Scientist: The target is a PRC-barrel domain-containing protein from a Berkelbacteria bacterium, possibly just one domain of it: MLIQLDALKGLPVASIDDEARIGVVSDALIHPDTGELVGFWVQPNGWLAPRRALSSSDVVSYDANAIVVRSAESLVNPAEIHAFKLLSARRDRWIGKHVVTESGERLGRVQNVVINTDLEMLAKLYVTSFLPLGTERVIARAEIVNVTQRLITVRGEGSAPAHTHTGVAEHAAA

The starting design is a 67-residue minibinder: HLSDAEVLRRIGLDPDSDSEAVRAYRAFARALEEAGGKESDPVVLPLFWAFLLALTPEQRKAWRRLR

Folding the sequences together gives this model.
Amino acid sequence: MLIQLDALKGLPVASIDDEARIGVVSDALIHPDTGELVGFWVQPNGWLAPRRALSSSDVVSYDANAIVVRSAESLVNPAEIHAFKLLSARRDRWIGKHVVTESGERLGRVQNVVINTDLEMLAKLYVTSFLPLGTERVIARAEIVNVTQRLITVRGEGSAPAHTHTGVAEHAAA
Amino acid sequence: HLSDAEVLRRIGLDPDSDSEAVRAYRAFARALEEAGGKESDPVVLPLFWAFLLALTPEQRKAWRRLR
């Protein structure tokens, strides 16, 4: 299933063994180098409950209406997951990175990220230029050549007229 | 640090097989070592993605537990 990063936020977390909703996704963690879906921050039930961490390896299934886990014990203190500690020290995110071609042409900044939930990976970027006229481009993961803290370099020199999504959206790859 | 063979076994792959998944892992692991562990390196990144695509969903879950 392809889902935008923003649509993952607010999804309920359902537990099979507890037969209940045990919390709500407050944020998704995407590895800043590889685009892997590492896990989620989850707000547990309860007014003052501290946020918990959910590793993607503990997700049973993704659905448009919920993230399904085996039990409430899948929600852990973030310090128990090494990747969450490492990612909290890193401040770079895919959204907001600058995007350039290999020849140095500036395409804009990442406005949105699409996740393939079957692969638990970034599938494509929506890149928007401020000028001219807020041009939007769709960049498939396979077109990404290099990733740094602030910059994504992509393959390709075929700038499409106006909007590329009419031709590129049909080529969304995993 | 786990050896390549030990990583493959924990993922559920036979390290002595000639499967696409084993070849993809070994290509990725070699490139990663040559890049000094930099996963975002331009040579490493597409090999990592090819490795993940060669796995079954169950094998990908096992890989993520190792990270």
């Amino acid at each position: 299933m392809l889902i935008q990063l923003d649509a993952l936020k607010g999804l309920p977390v359902a537990s099979i063994d507890d037969e209940a909703r045990i919390g709500v996704v407050s944020d998704a963690l995407i590895h800043p180098d590889t685009g892997e879906l590492v896990g989620f921050w989850v707000q547990p039930n309860g007014w003052l409950a501290p946020r918990r961490a959910l590793s993607s390896s503990d997700v049973v299934s993704y659905d448009a209406n919920a993230i399904v886990v085996r039990s409430a014990e899948s929600l852990v203190n973030p310090a128990e997951i090494h990747a969450f500690k490492l990612l909290s020290a890193r401040r770079d995110r895919w959204i907001g990175k600058h995007v350039v071609t290999e020849s140095g042409e500036r395409l804009g900044r990442v406005q949105n990220v699409v996740i393939n939930t079957d692969l638990e990976m970034l599938a494509k970027l929506y890149v928007t230029s401020f000028l001219p006229l807020g041009t939007e481009r769709v960049i498939a993961r396979a077109e990404i050549v290099n990733v740094t803290q602030r910059l994504i370099t992509v393959r390709g020199e075929g700038s499409a007229p106006a909007h590329t999504h009419t031709g590129v959206a049909e080529h969304a790859a995993a | 640090h786990l050896s390549d063979a030990e990583v493959l076994r924990r993922i559920g792959l036979d390290p002595d097989s000639d499967s696409e998944a084993v070849r993809a892992y070994r290509a990725f692991a070699r490139a990663l070592e040559e890049a000094g562990g930099k996963e975002s390196d331009p040579v490493v990144l597409p090999l990592f993605w090819a490795f993940l695509l060669a796995l079954t969903p169950e094998q990908r879950k096992a890989w993520r537990r190792l990270r």

Where does it sit?

Colleague: Mainly its third and fourth helices meet the target, at a site mixing acidic D33, E36 and E120 with T34, hydrophobic L119 and M121, and basic R141. All structures and binding outcomes here are computed, and none is measured.

Scientist: Is the binder's F48D+L53E variant predicted to bind more strongly?

Colleague: No, it appears to bind far more weakly. In helix 3, F48 rests against target T34 and E36, and L53 against target L119 and A174. With both acidic, no reliable pose emerges, perhaps because charge replaces packing near an already acidic surface.

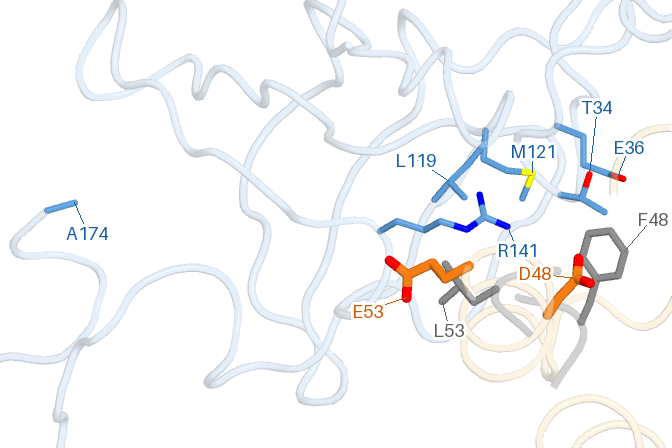
F48D+L53E near target T34, E36, L119 and A174, with old side chains gray, new ones orange and target residues blue. These views use one predicted model apiece and draw its polar contacts as dashes; the text counts only contacts that most of the models share.

Scientist: How would K61N+R67E change the interaction?

Colleague: It is predicted to weaken it greatly. K61 in helix 4 and R67 at the tail form salt bridges with target E120 and E36, respectively. Removing one positive charge and reversing the other may explain why this candidate cannot be placed confidently.

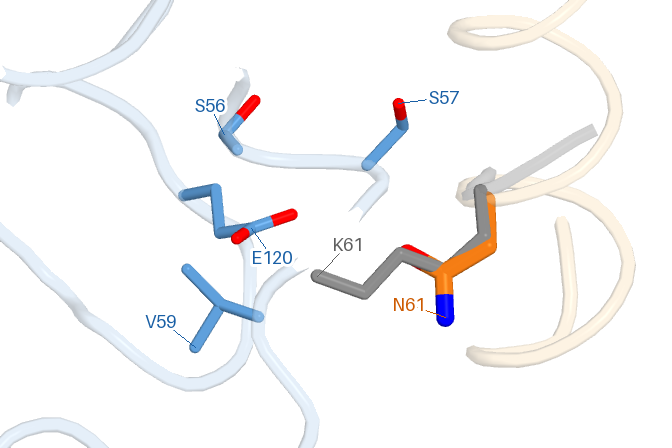
K61N overlaid on the earlier pose, beside target S56, S57, V59 and E120.

Scientist: Is binding preserved with L53N alone?

Colleague: No, predicted binding falls sharply, with no dependable pose. Polar asparagine is presumably a poor replacement for leucine against target L119 and A174. The starting design remains the incumbent, the best so far.

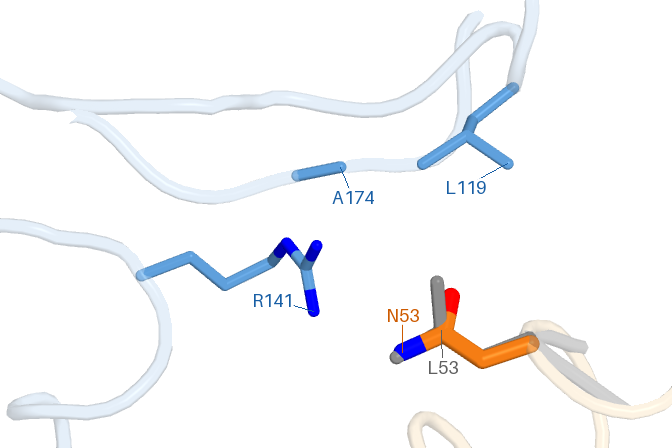
L53N overlaid on the earlier pose, beside target L119, R141 and A174.

Scientist: What is the expected affinity change for L45V+L53N?

Colleague: A large predicted increase, making this the incumbent. The pose shifts: position 45 in helix 3 leaves target T34 for D33 and V147, while N53 hydrogen-bonds to target R141 and the backbone of A142 and I144. Binder W49 gains a hydrogen bond to the target's D33 backbone. Since L53N alone fares badly, the smaller valine probably permits a pose where asparagine finds partners.

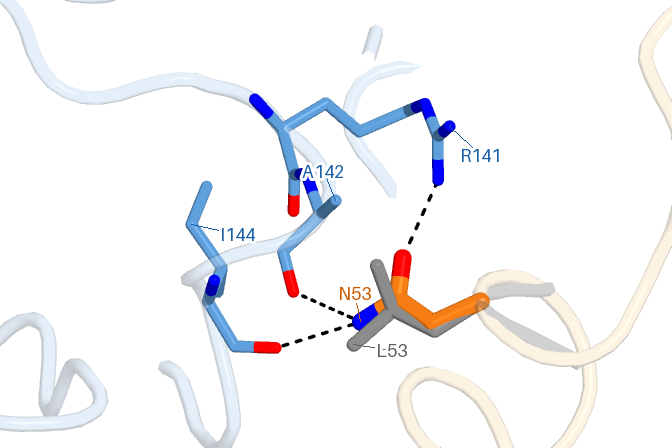
L53N with the old binder overlaid on the new pose, beside target R141, A142 and I144.

Scientist: Could V45I+R67I boost binding?

Colleague: No, a steep drop is predicted. I45 keeps valine's partners, but I67 loses the salt bridge to target E36 and only grazes it. That loss is the likelier cause, though extra bulk at 45 may contribute.

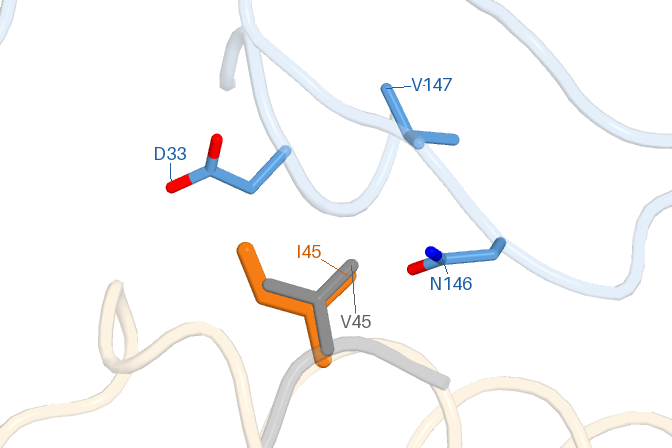
V45I beside target D33, N146 and V147.

Scientist: Is K38D predicted to bind more strongly?

Colleague: No, it appears weaker. Neither residue at this loop position steadily touches the target. Nearby, binder E39 loses its hydrogen bond to target H31 and approaches the like-charged target E36, which may outweigh new hydrogen bonds from binder S40 to target D33 and R90.

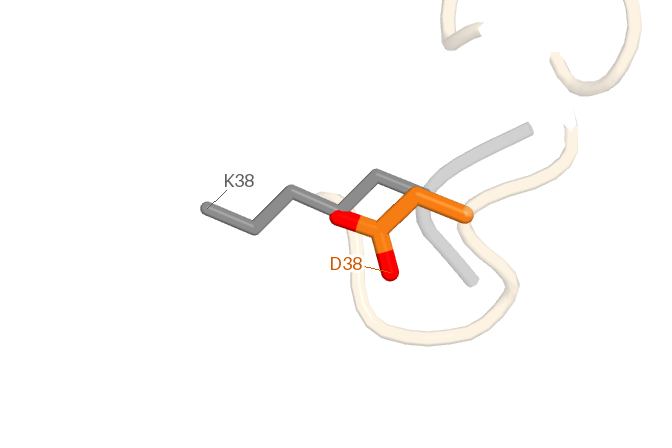
K38D, with no target residue close enough to draw.

Scientist: How would R64F change the interaction?

Colleague: It would weaken it severely, by prediction. R64 in helix 4 hydrogen-bonds to target S56 and the backbone of L37 and E120. Phenylalanine lies against target E36 and M121 but cannot donate those bonds, which likely explains the loss.

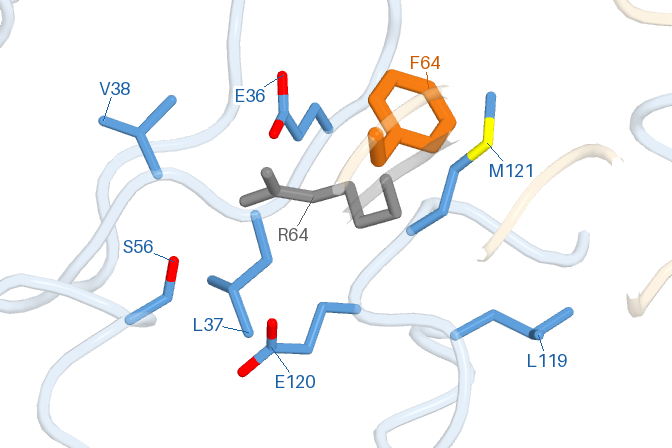
R64F among target E36, L37, S56, E120 and M121.

Scientist: Is binding preserved with P46V?

Colleague: No, modelled binding is much reduced. P46 in helix 3 sits against target N146, and valine leaves no convincing pose. Proline's rigid ring may supply both fit and local backbone shape.

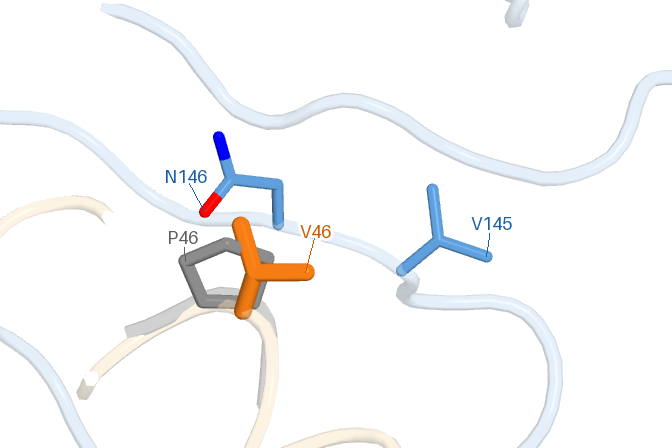
P46V beside target V145 and N146.

Scientist: What affinity change is expected for P57D+R60L?

Colleague: An increase is expected, and both helix 4 substitutions join the incumbent. R60 hydrogen-bonds to the target's A174 backbone but sits near positive target R141, whereas L60 nestles against target M121. D57 contacts target L119, which proline only brushes. Less repulsion and better packing plausibly help, though neither substitution is isolated.

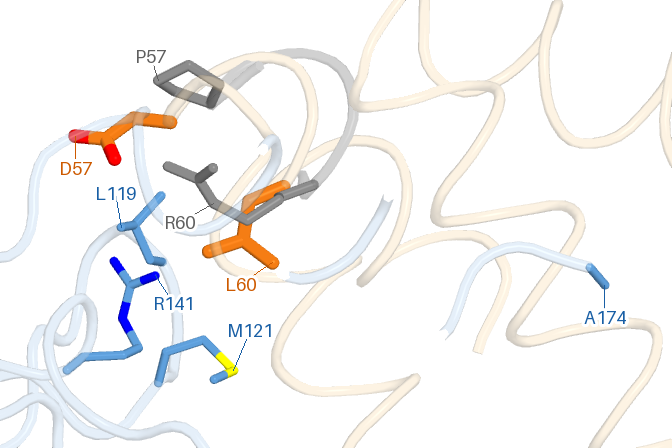
P57D+R60L near target L119, M121, R141 and A174.

Scientist: Could L32R strengthen binding?

Colleague: No, predicted binding stays level, so the incumbent stands. This helix 2 position makes no lasting target contact either way. Binder D57 gains a salt bridge to target R141, without evident benefit.

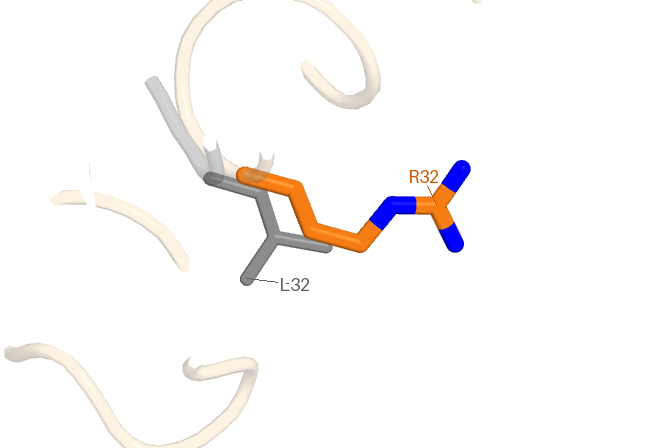
L32R, with no target residue near enough to show.

Scientist: Is E20T predicted to bind more tightly?

Colleague: No, it appears comparable and is not kept. Neither glutamate nor threonine at this helix 2 position steadily engages the target, which probably explains the tolerance.

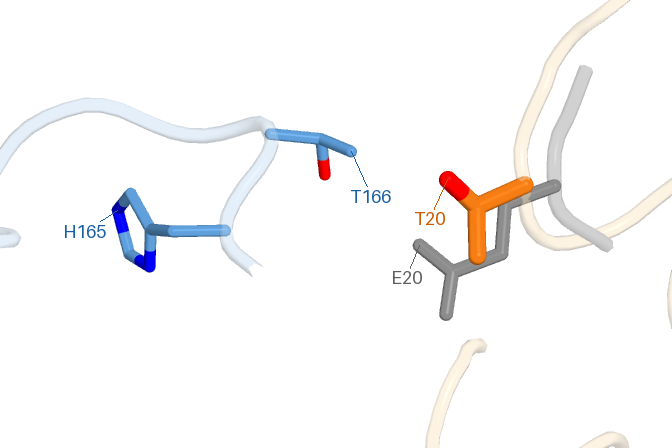
E20T with target H165 and T166.

Scientist: How would L60F+R64V affect the interaction?

Colleague: It is predicted to become far weaker. F60 reaches target L119 as well as M121, but V64 gives up arginine's salt bridge to target E36 and its bonds to the target backbone. The larger ring apparently cannot compensate.

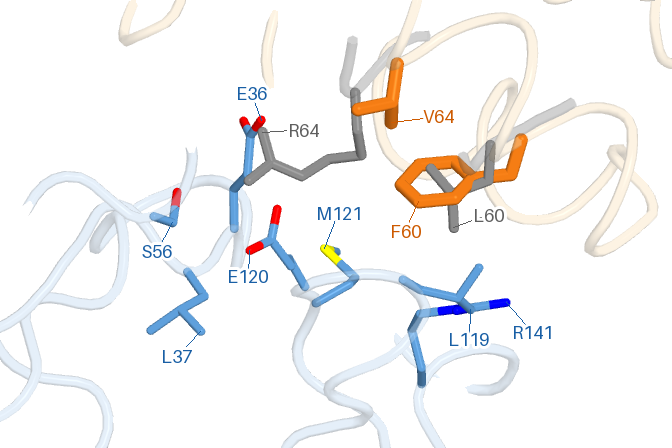
L60F+R64V among target E36, L37, L119, E120 and M121.

Scientist: Does binding survive L60N+K61R?

Colleague: It is heavily reduced in the prediction, with no trustworthy pose. L60 and K61 lean on target M121 and L119, respectively. Asparagine may suit that hydrophobic patch poorly, though arginine could share the blame.

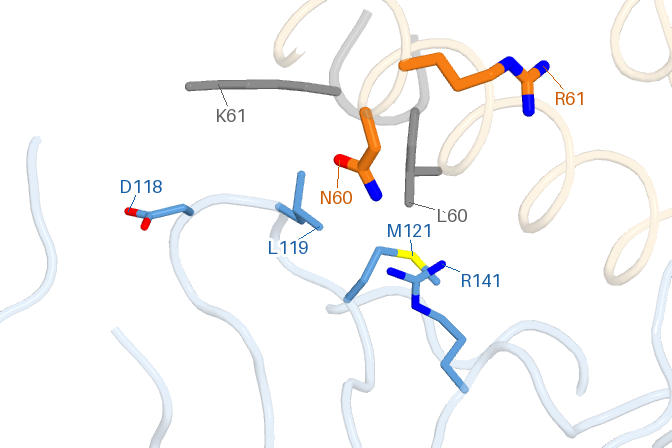
L60N+K61R overlaid on the earlier pose, near target D118, L119, M121 and R141.

Scientist: What is the expected affinity change for F48T?

Colleague: A predicted increase, so T48 enters the incumbent. Threonine retains the contact with target T34, and binder W49 gains packing against target D33 and G35, although binder L52 eases off target M121. The smaller neighbor may let the tryptophan settle closer.

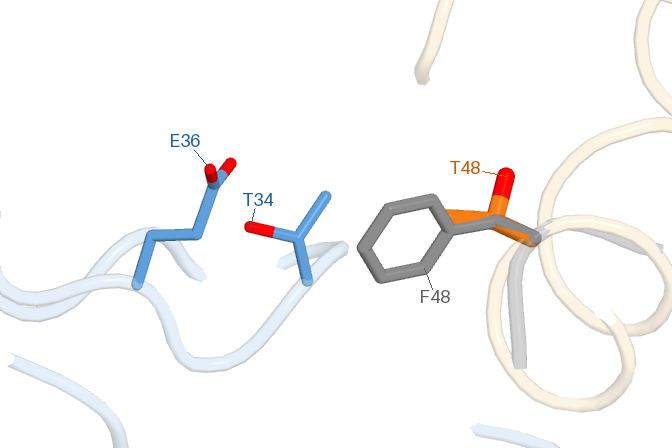
F48T beside target T34 and E36.

Scientist: Could L52E+N53S boost binding?

Colleague: No, computed binding drops greatly, and the pose becomes uncertain. L52 in helix 3 only skims target T34, M121 and R141, while N53 hydrogen-bonds to target R141 and I144. Serine may be too short for those bonds, or glutamate may be unwelcome next door.

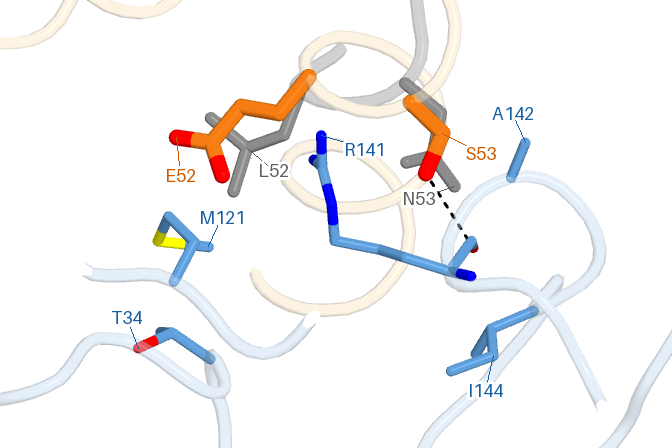
L52E+N53S near target T34, M121, R141, A142 and I144.

Scientist: Is V45N+R64G predicted to bind more strongly?

Colleague: No, it appears weaker. N45 adds backbone hydrogen bonds to valine's partners, target D33 and V147. Glycine, however, loses R64's whole network, including salt bridges to target E36 and E120, which probably costs more.

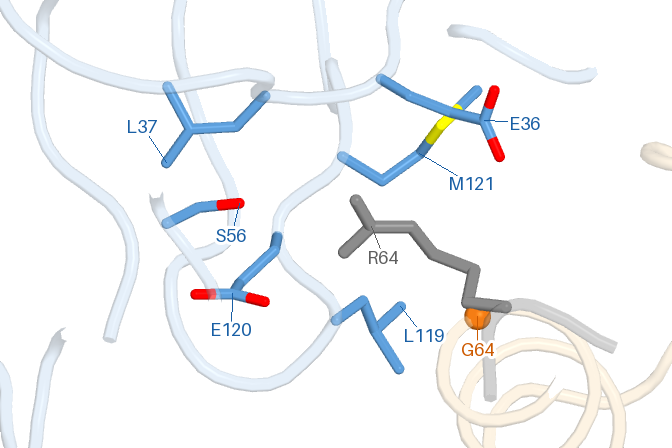
R64G among target E36, L37, L119, E120 and M121.

Scientist: How would S40E+D57I change the interaction?

Colleague: It is expected to weaken it. Loop residue S40 hardly reaches target D33 and R90, while E40 puts negative charge near D33. I57 keeps the contact with target L119, and binder L60 moves from target M121 to L119. Either the repulsion or that rearrangement could be responsible.

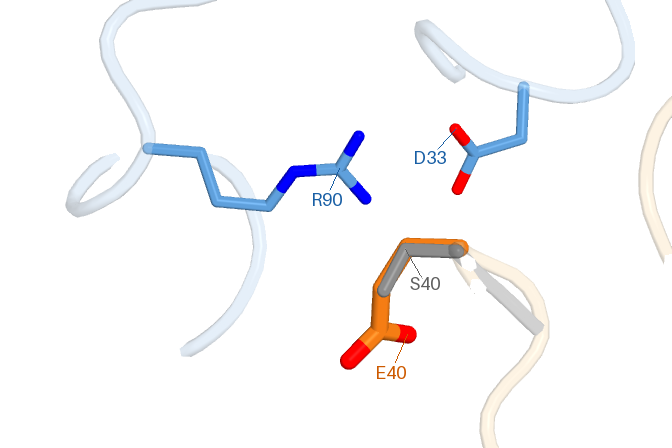
S40E beside target D33 and R90.

Scientist: Is binding preserved with E39L?

Colleague: Yes, predicted binding is essentially preserved, and the incumbent stays. This loop residue trades a hydrogen bond to target H31 for packing against it, and binder S40 gains a backbone hydrogen bond with target D33, apparently an even exchange.

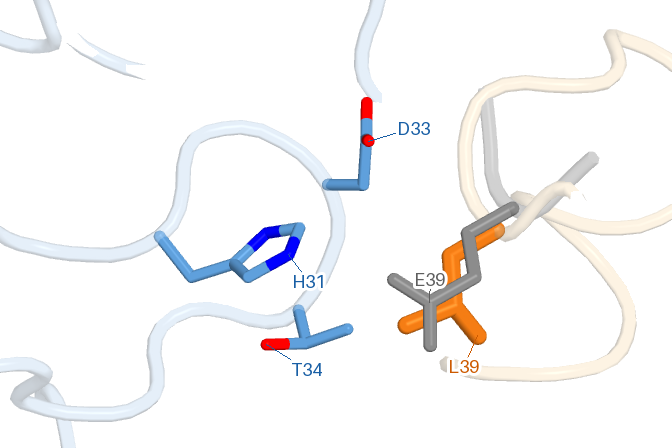
E39L beside target H31, D33 and T34.

Scientist: Which design is best overall?

Colleague: The one carrying L45V+F48T+L53N+P57D+R60L, which has a confidently modelled interface and is predicted to bind far better than the start: HLSDAEVLRRIGLDPDSDSEAVRAYRAFARALEEAGGKESDPVVVPLTWAFLNALTDEQLKAWRRLR

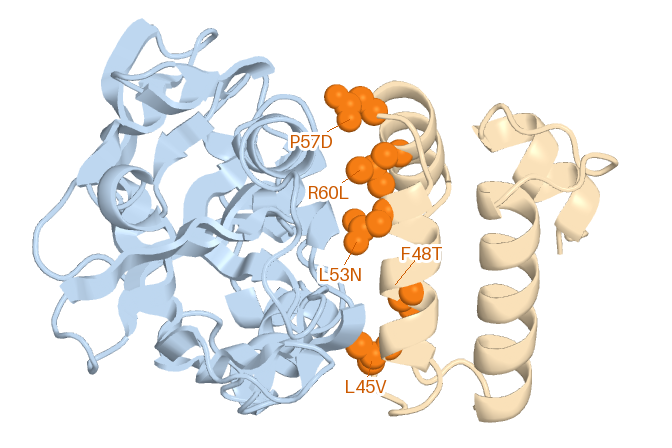
The final complex, with the target pale blue, the binder pale orange and side chains differing from the start as orange spheres.

Scientist: What does this target want from a binder?

Colleague: In helix 3, the predictions favor compact V45 against target D33 and V147, paired with N53 hydrogen-bonding to target R141 and I144. They favor proline at 46 and a small threonine at 48, beside the broad W49 ring that spans the target's D33 loop and its I144 to V147 stretch.

Further along, they favor hydrophobic L60 on target M121, with D57 and K61 against target L119. Arginine at 64 supplies both salt bridges and hydrogen bonds to the target backbone, and R67 adds another bridge to target E36. Binder positions 20, 32 and 39 tolerate the substitutions tried. The predictions argue against replacing P46 or R64, introducing N53 without V45 and, less certainly, removing the positive charge at 67 or adding acid to the binder loop near target D33 and E36.